# Designing a minibinder against a bacterial mRNA interferase

The target is an mRNA interferase, a type of bacterial toxin that cuts messenger RNA.

Target sequence: MKNDNLPKRGDIWLTNFDPTIGAEIRKIRPAIIISSDGIGRLPIKLIAPITDWKNYFNNDSWHIKIEPDLENNLSKVSTVDLLQIRGMDLQRLVKKIGVCSSEVMDKISAGIALLVEYEG

The binder has 70 residues and starts from this sequence: SRAELRAFARRLADRLIELALANGHPRRQARMLARMYLRQIDRRPGATRRTARRQYRRYVYYIRALRKDN

In silico complex, binder last:
Amino acid sequence: MKNDNLPKRGDIWLTNFDPTIGAEIRKIRPAIIISSDGIGRLPIKLIAPITDWKNYFNNDSWHIKIEPDLENNLSKVSTVDLLQIRGMDLQRLVKKIGVCSSEVMDKISAGIALLVEYEG
Amino acid sequence: SRAELRAFARRLADRLIELALANGHPRRQARMLARMYLRQIDRRPGATRRTARRQYRRYVYYIRALRKDN
Repeated sequence: MKNDNLPKRGDIWLTNFDPTIGAEIRKIRPAIIISSDGIGRLPIKLIAPITDWKNYFNNDSWHIKIEPDLENNLSKVSTVDLLQIRGMDLQRLVKKIGVCSSEVMDKISAGIALLVEYEG
Repeated sequence: SRAELRAFARRLADRLIELALANGHPRRQARMLARMYLRQIDRRPGATRRTARRQYRRYVYYIRALRKDN
């Protein structure tokens, strides 16, 4: 709602990706905020876009499946695309539409750690 | 020796394939995870059996966290 709409980790927001170039994701699409709330007041968040699910995404570790539920308000089975993570200004965030479950957020974190070859 | 470390890591990589299949990862994905694991061990100077085991446990975590329901 209007007074509670400070973007937080795990929120799903309609996000304006334009302007973009080439194969970059375009238009207004849902995205998940993945950066820590502890970063503070910087006007930048790390986000991952949400797109349609494709069955061949089962062949990789960077497309995380997310199914509609009462909290995320997605209309269909979707994908969190971890190869399209971006730093984005808060001004690109149009409207909060829901919240991602802790289970999916854990999968996102594991997928990121795998992708960056975390060894710590 | 380096050859002994590689053999040990290969046995752990084979276990990762089995675990990934058991957690619903397709065979191609399971093989990719095992190759990533082996590359990480191979590129690290001074790696030991302890190093290989620690990284193996991390891949067990990834496989379980990213399990496929289908």

The site on the target has three parts: a helix running through Asp106, Lys107, Ala110, Gly111, Ala113 and Leu114; an acidic tail from Glu117 to Gly120; and a helical turn and loop from Phe57 to Trp62. The binder faces it mainly with its second and third helices.

Every structure and outcome here is computed, and none has been confirmed by experiment. Each candidate is made from, and compared with, the best design so far, called the template.

## The edges of the site

If you tried Arg39→Leu together with Lys68→Arg in the binder, what outcome for binding would you anticipate?

A predicted decline. In the template, Arg39 on helix 2 forms a salt bridge with the target's Glu117, while Lys68, in a loop, rests against the target's Asn58 and hydrogen-bonds to its Asp60 backbone. The candidate has no reliable docked position. Leucine cannot form a salt bridge, and arginine may fit the loop differently, but neither edit can be blamed alone. Both are dropped.

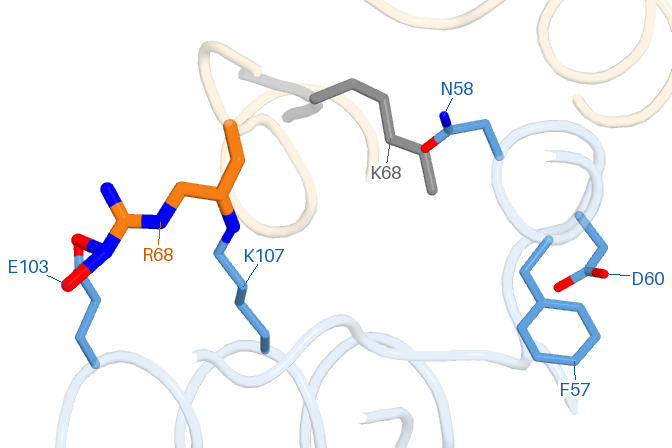
Lys68→Arg near the target's Asn58 and Asp60, with the old side chain gray, the new one orange and target residues blue. Dashes in these pictures mark polar contacts in a single prediction; the text counts only contacts that most of the models share.

With Gln55→Lys, is the binder predicted to become less sticky toward the target?

No, about equally sticky. Gln55, on helix 3, only grazes the target's Tyr118 and Glu119. Lysine lies against Glu119, forming a salt bridge and a hydrogen bond to its backbone. Meanwhile, the binder's Gln29 loses its hydrogen bond to the target's Asp60 backbone, which may offset the gain. The template stays as it is.

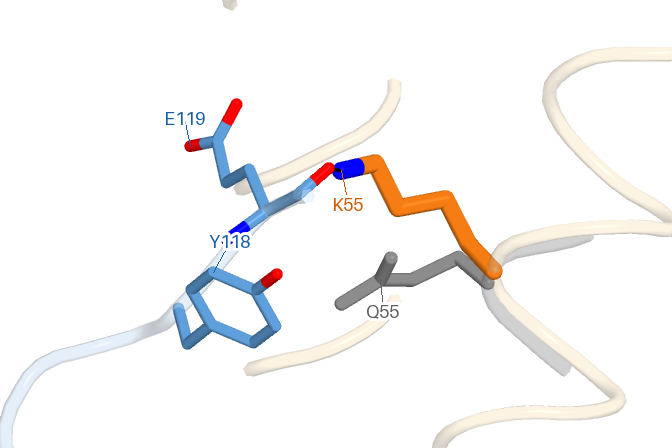
Gln55→Lys beside the target's Tyr118 and Glu119.

## The target's helix and tail

How is predicted binding affected by Leu66→Phe?

Negatively. Leu66, on helix 3, nestles against Lys107, Ala110 and Gly111 of the target's helix. With phenylalanine, no trustworthy complex emerges. Alanine and glycine let a partner approach closely, and a rigid ring may be too bulky for that fit. Leucine stays.

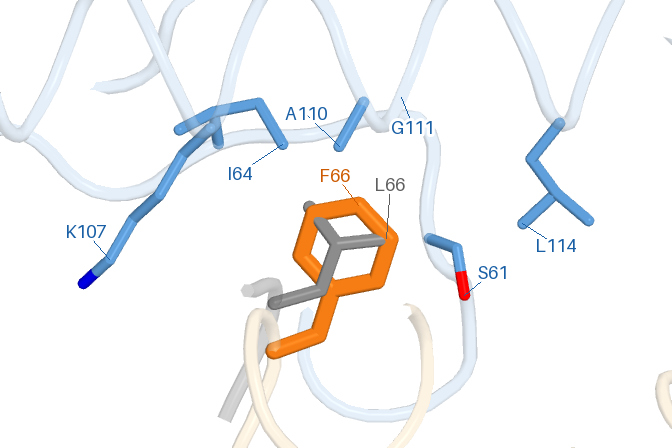
Leu66→Phe near the target's Lys107, Ala110 and Gly111.

If you tried Arg44→Glu, what would you expect for binding?

A decline is predicted. Arg44, in the loop after helix 2, forms a salt bridge with the target's Glu119, and the candidate has no dependable binding position. Reversing the charge probably turns attraction to the acidic tail into repulsion. The edit is discarded.

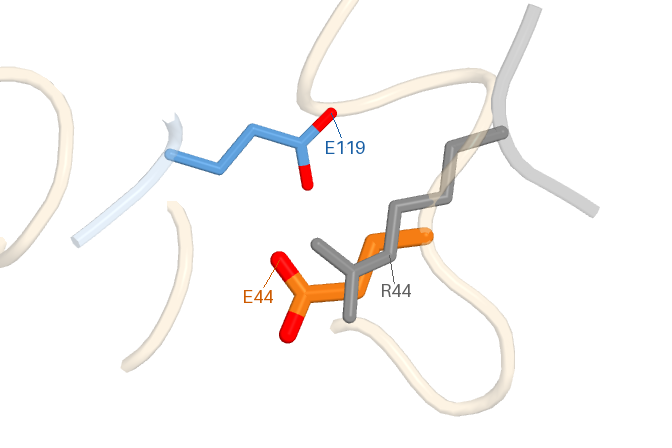
Arg44→Glu beside the target's Glu119.

Does Arg54→His make the binder less sticky in the prediction?

No, it is about as sticky as before. Arg54, on helix 3, just brushes the target's Gly120, whereas histidine rests against it and hydrogen-bonds to its backbone. The binder's Gln29 again loses its bond to the target's Asp60 backbone. A new contact at the tail's tip brings no net benefit, and the template keeps arginine.

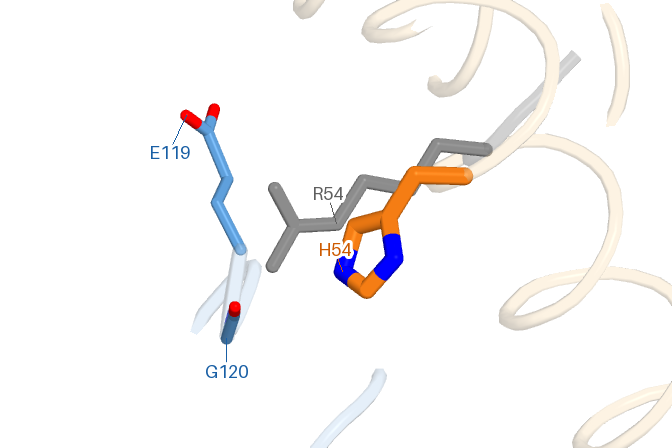
Arg54→His near the target's Glu119 and Gly120.

How does Ala65→Phe affect modelled binding?

Negatively. Ala65, on helix 3, makes only glancing contact with the target's Lys107 and Ala110, and with phenylalanine the binder cannot be placed with confidence. Any gap here is probably too small for a ring. The edit is not kept.

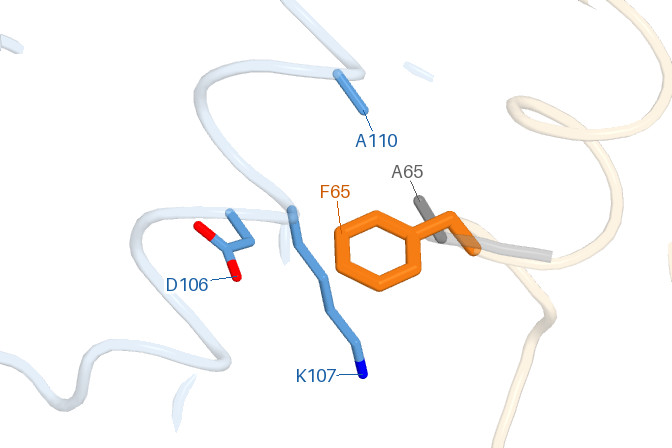
Ala65→Phe facing the target's Asp106, Lys107 and Ala110.

## Around the target's Leu114 and its neighbors

Suppose you tried Tyr59→Leu: what outcome would you anticipate?

A decline in predicted binding. Tyr59, on helix 3, lies against the target's Leu114, and the leucine candidate has no convincing docked arrangement. Leucine is hydrophobic too, but it may lack the reach and flat face of an aromatic ring. The template is unchanged.

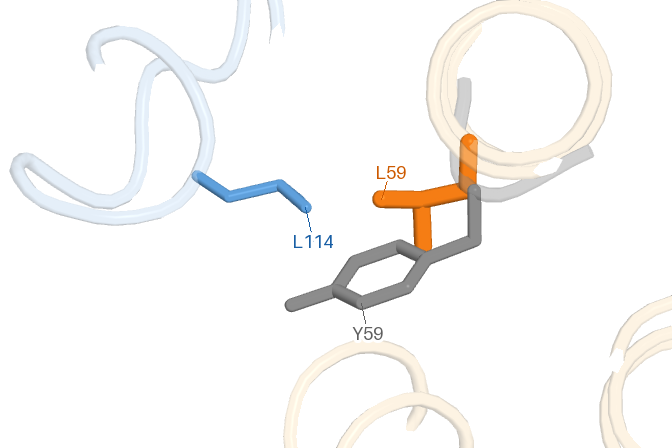
Tyr59→Leu beside the target's Leu114.

With Met36→Gln and Tyr59→Phe together, is the binder expected to become less sticky?

No, it is predicted to become stickier. Met36, on helix 2, leans on the target's Leu114, whereas glutamine hydrogen-bonds to that residue's backbone. Phe59 keeps the ring contact with Leu114 that tyrosine makes. The binder's Gln40 and Tyr62 gain contact with the target's Glu119 and Ala110, respectively, while its Gln29 loses the Asn59 contact and the Asp60 backbone bond.

An amide plausibly suits the exposed backbone at the end of the target's helix, and the tyrosine hydroxyl seems dispensable in this pairing. Neither edit is tested alone, so the credit cannot be divided. Both enter the template.

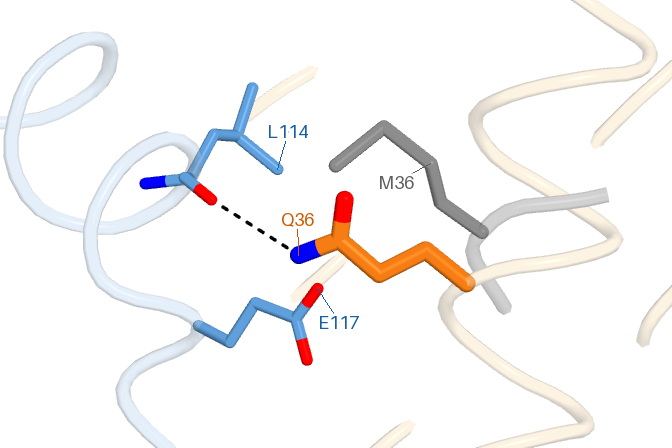
Met36→Gln near the target's Leu114 and Glu117.

How is computed binding affected by Ala65→Val?

Positively. Where alanine only skims the target's helix, valine settles against its Asp106 and Lys107. The binder's Gln55 gains a hydrogen bond to the target's Glu119 backbone, though its Arg58 and Leu66 lose contact with Tyr118 and Gly111, respectively. Taken with the phenylalanine result, this suggests a small gap that valine fills and a ring overfills. Val65 is carried forward.

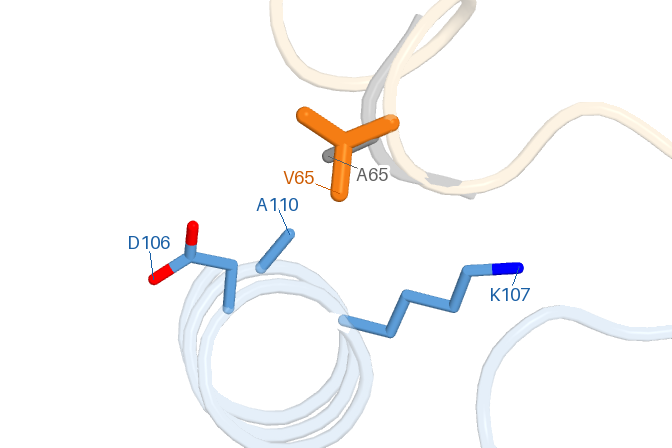
Ala65→Val facing the target's Asp106, Lys107 and Ala110.

If you tried Arg58→Lys, what would you anticipate for binding?

A predicted decline. In the current template, Arg58 on helix 3 lightly touches the target's Tyr118, Glu119 and Gly120. Lysine keeps the charge and hydrogen-bonds to the Tyr118 backbone, so the contacts do not explain the loss. Arginine remains.

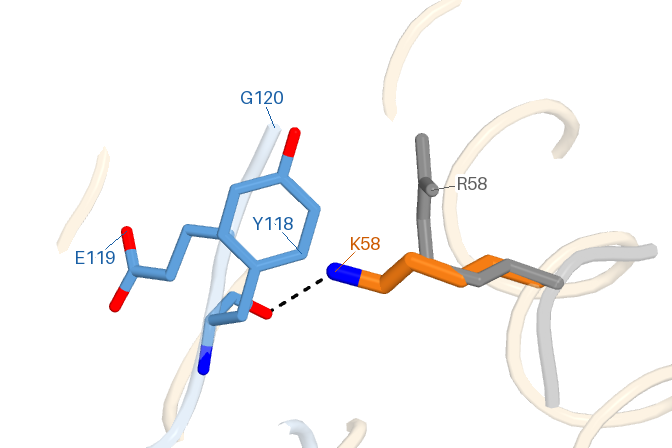
Arg58→Lys alongside the target's Tyr118, Glu119 and Gly120.

Is the Leu33→Met variant predicted to be less sticky?

No, stickier. At this helix 2 position, both side chains rest against the target's Leu114. The candidate also gains contacts from the binder's Phe59 to Leu114 and from its Arg58 to the target's Gly120, while its Gln55 loses the bond to the Glu119 backbone. Methionine is unbranched and flexible, which may help its neighbors settle around Leu114. Met33 joins the template.

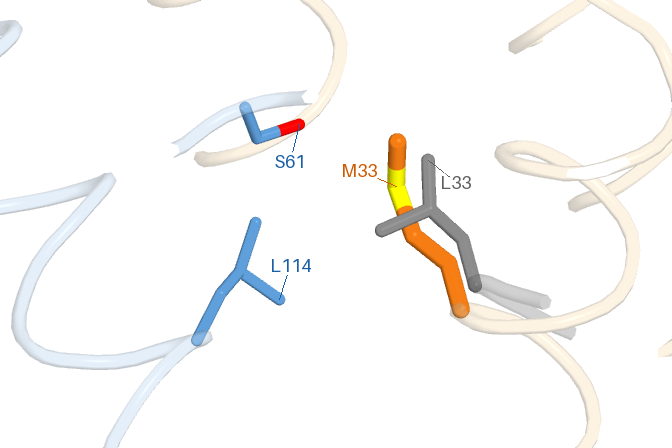
Leu33→Met near the target's Ser61 and Leu114.

How does predicted binding respond to Arg39→Lys?

It doesn't, really. Lysine forms the same salt bridge with the target's Glu117 as arginine does, which suggests that either positive side chain serves here. The template keeps Arg39.

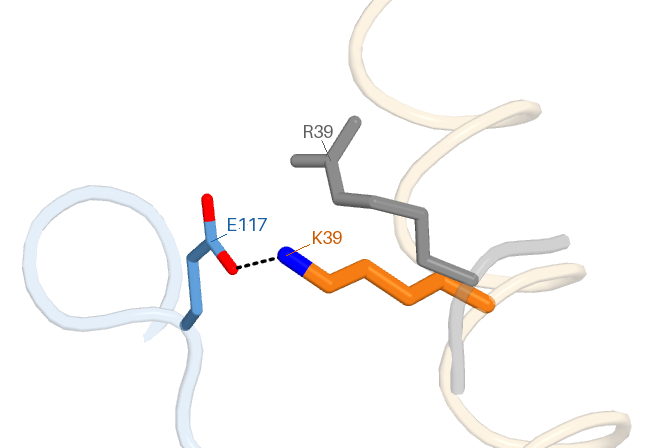
Arg39→Lys beside the target's Glu117.

What outcome would you expect if you tried Tyr62→Asp?

A steep decline in predicted binding. Tyr62, on helix 3, covers the target's Ala110, Ala113 and Leu114, and with aspartate no credible complex is found. The edit probably costs twice, removing a broad ring and putting a charge against a nonpolar surface. Tyrosine stays.

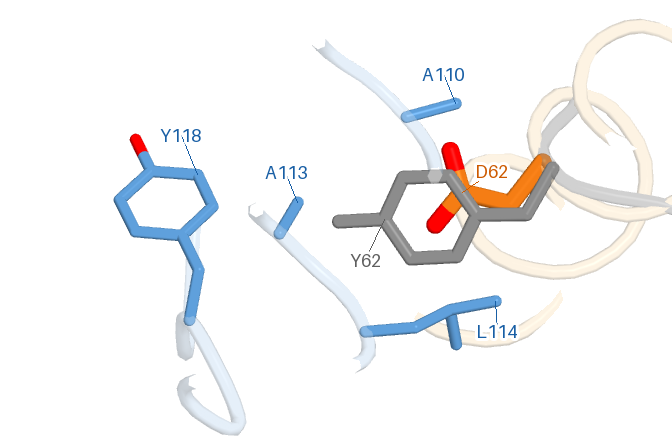
Tyr62→Asp laid onto the template's pose, near the target's Ala110, Ala113 and Leu114.

## The target's loop and the helix beside it

With Pro26→Ser, does the modelled binder become less sticky?

No, about equally sticky. Pro26, in the loop before helix 2, now rests against the target's Asn59, and serine replaces that contact with a hydrogen bond to the Asn59 backbone. The trade appears even at this edge, and proline is retained.

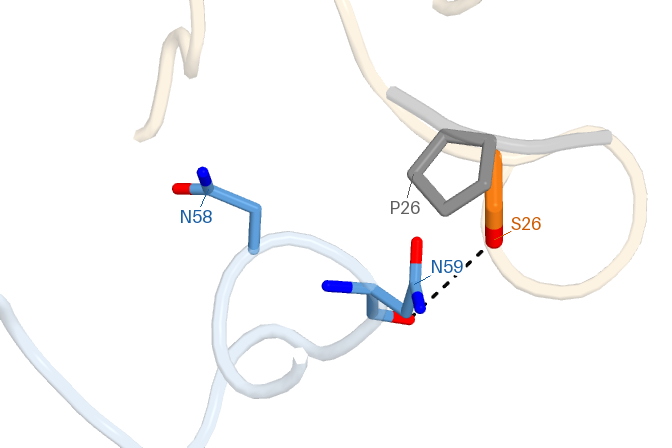
Pro26→Ser near the target's Asn58 and Asn59.

How is predicted binding affected by Tyr61→Val?

Very negatively. Tyr61, on helix 3, only brushes the target's Asp106, and valine makes no lasting contact. The binder's Val65 gains contact with the target's Ala110, but its Met32 leaves the target's Trp62, and its Arg58 loses both a hydrogen bond to the Tyr118 backbone and its contact with Gly120. Such scattered losses suggest that the tyrosine supports the binder's shape or docking angle. The edit is dropped.

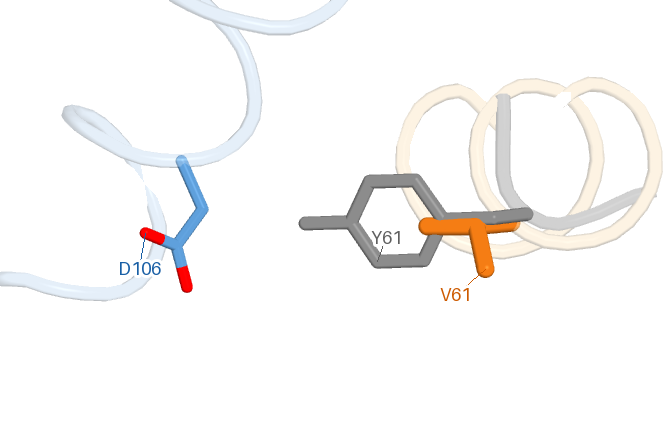
Tyr61→Val near the target's Asp106.

If you tried Leu66→Tyr, what would you anticipate?

A large predicted decline. Leu66 sits against the target's Lys107 and Ala110, and the tyrosine candidate has no reliable position on the target. Both aromatic replacements fare poorly here, consistent with a space too tight for a ring. Leucine stays.

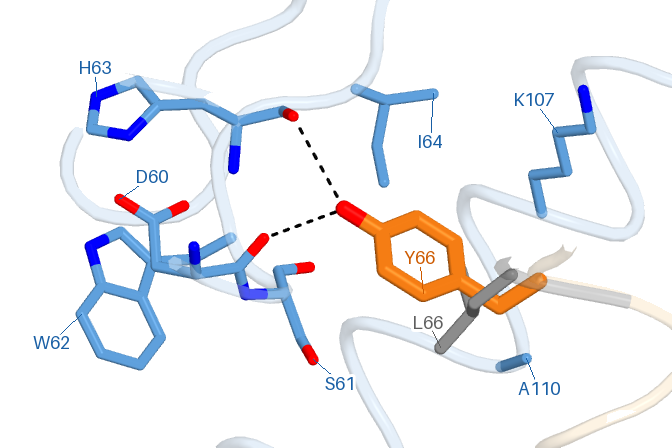
Leu66→Tyr near the target's Ser61, Trp62, Ile64, Lys107 and Ala110.

Does Gln29→Met leave the binder less sticky in the prediction?

No, it becomes stickier. Gln29, on helix 2, touches the target's Asp60 and hydrogen-bonds to its Ser61. Methionine gives up that bond, keeps the Asp60 contact and reaches the target's Trp62. Nonpolar contact with the tryptophan ring is probably worth more than the lost bond. The edit is kept.

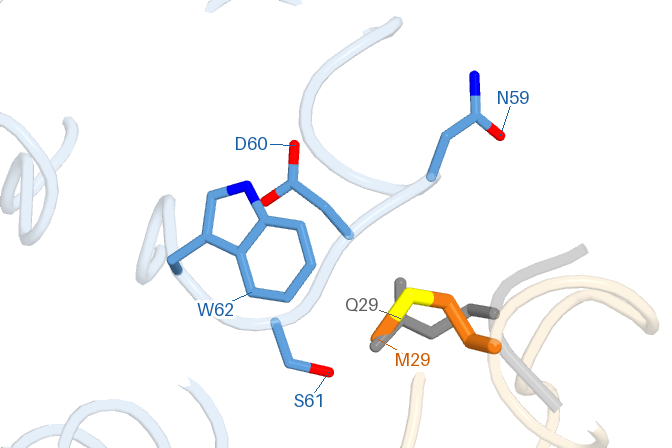
Gln29→Met beside the target's Asp60, Ser61 and Trp62.

## The complex as a whole

The best design carries Gln29→Met, Leu33→Met, Met36→Gln, Tyr59→Phe and Ala65→Val. It is predicted to bind far better than the starting design, with a confidently modelled interface.

Final sequence: SRAELRAFARRLADRLIELALANGHPRRMARMMARQYLRQIDRRPGATRRTARRQYRRFVYYIRVLRKDN

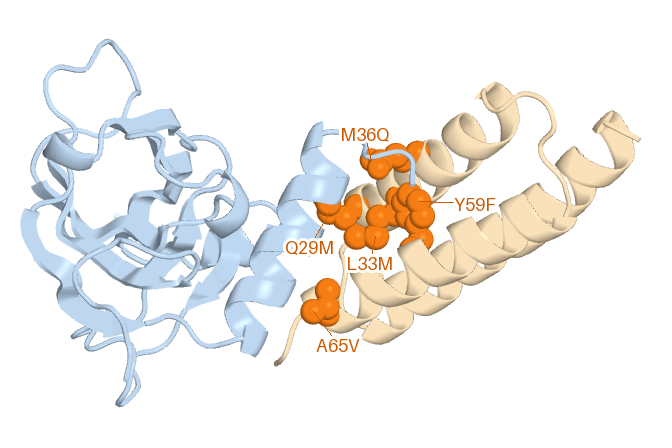
The whole final complex, with the target pale blue, the binder pale orange and the side chains that differ from the start as orange spheres.

## What this target wants from a binder

The predictions favor a closely fitted nonpolar center on the target's helix. The binder's Tyr62 spans the target's Ala110, Ala113 and Leu114, with Met33 and an aromatic ring at binder position 59 also meeting Leu114. Gln36, tested only alongside Phe59, bonds to the Leu114 backbone. Farther along, the predictions prefer aliphatic side chains, valine at binder position 65 and leucine at 66.

At the target's loop, they favor the binder's Met29, which joins Met32 against the target's Trp62. At the acidic tail, they favor positive charge: the binder's Arg39 and Arg43 pair with the target's Glu117 and Glu119, and Arg44 and Arg58 bond to the tail's backbone. Lysine serves equally at position 39 but not at 58.

The predictions argue against rings at binder positions 65 and 66, acidic residues at 44 and 62, and trading the rings at 59 and 61 for smaller branched side chains, even though Tyr61 hardly meets the target. New polar contacts at the rim, from binder positions 26, 54 and 55, bring no clear predicted gain.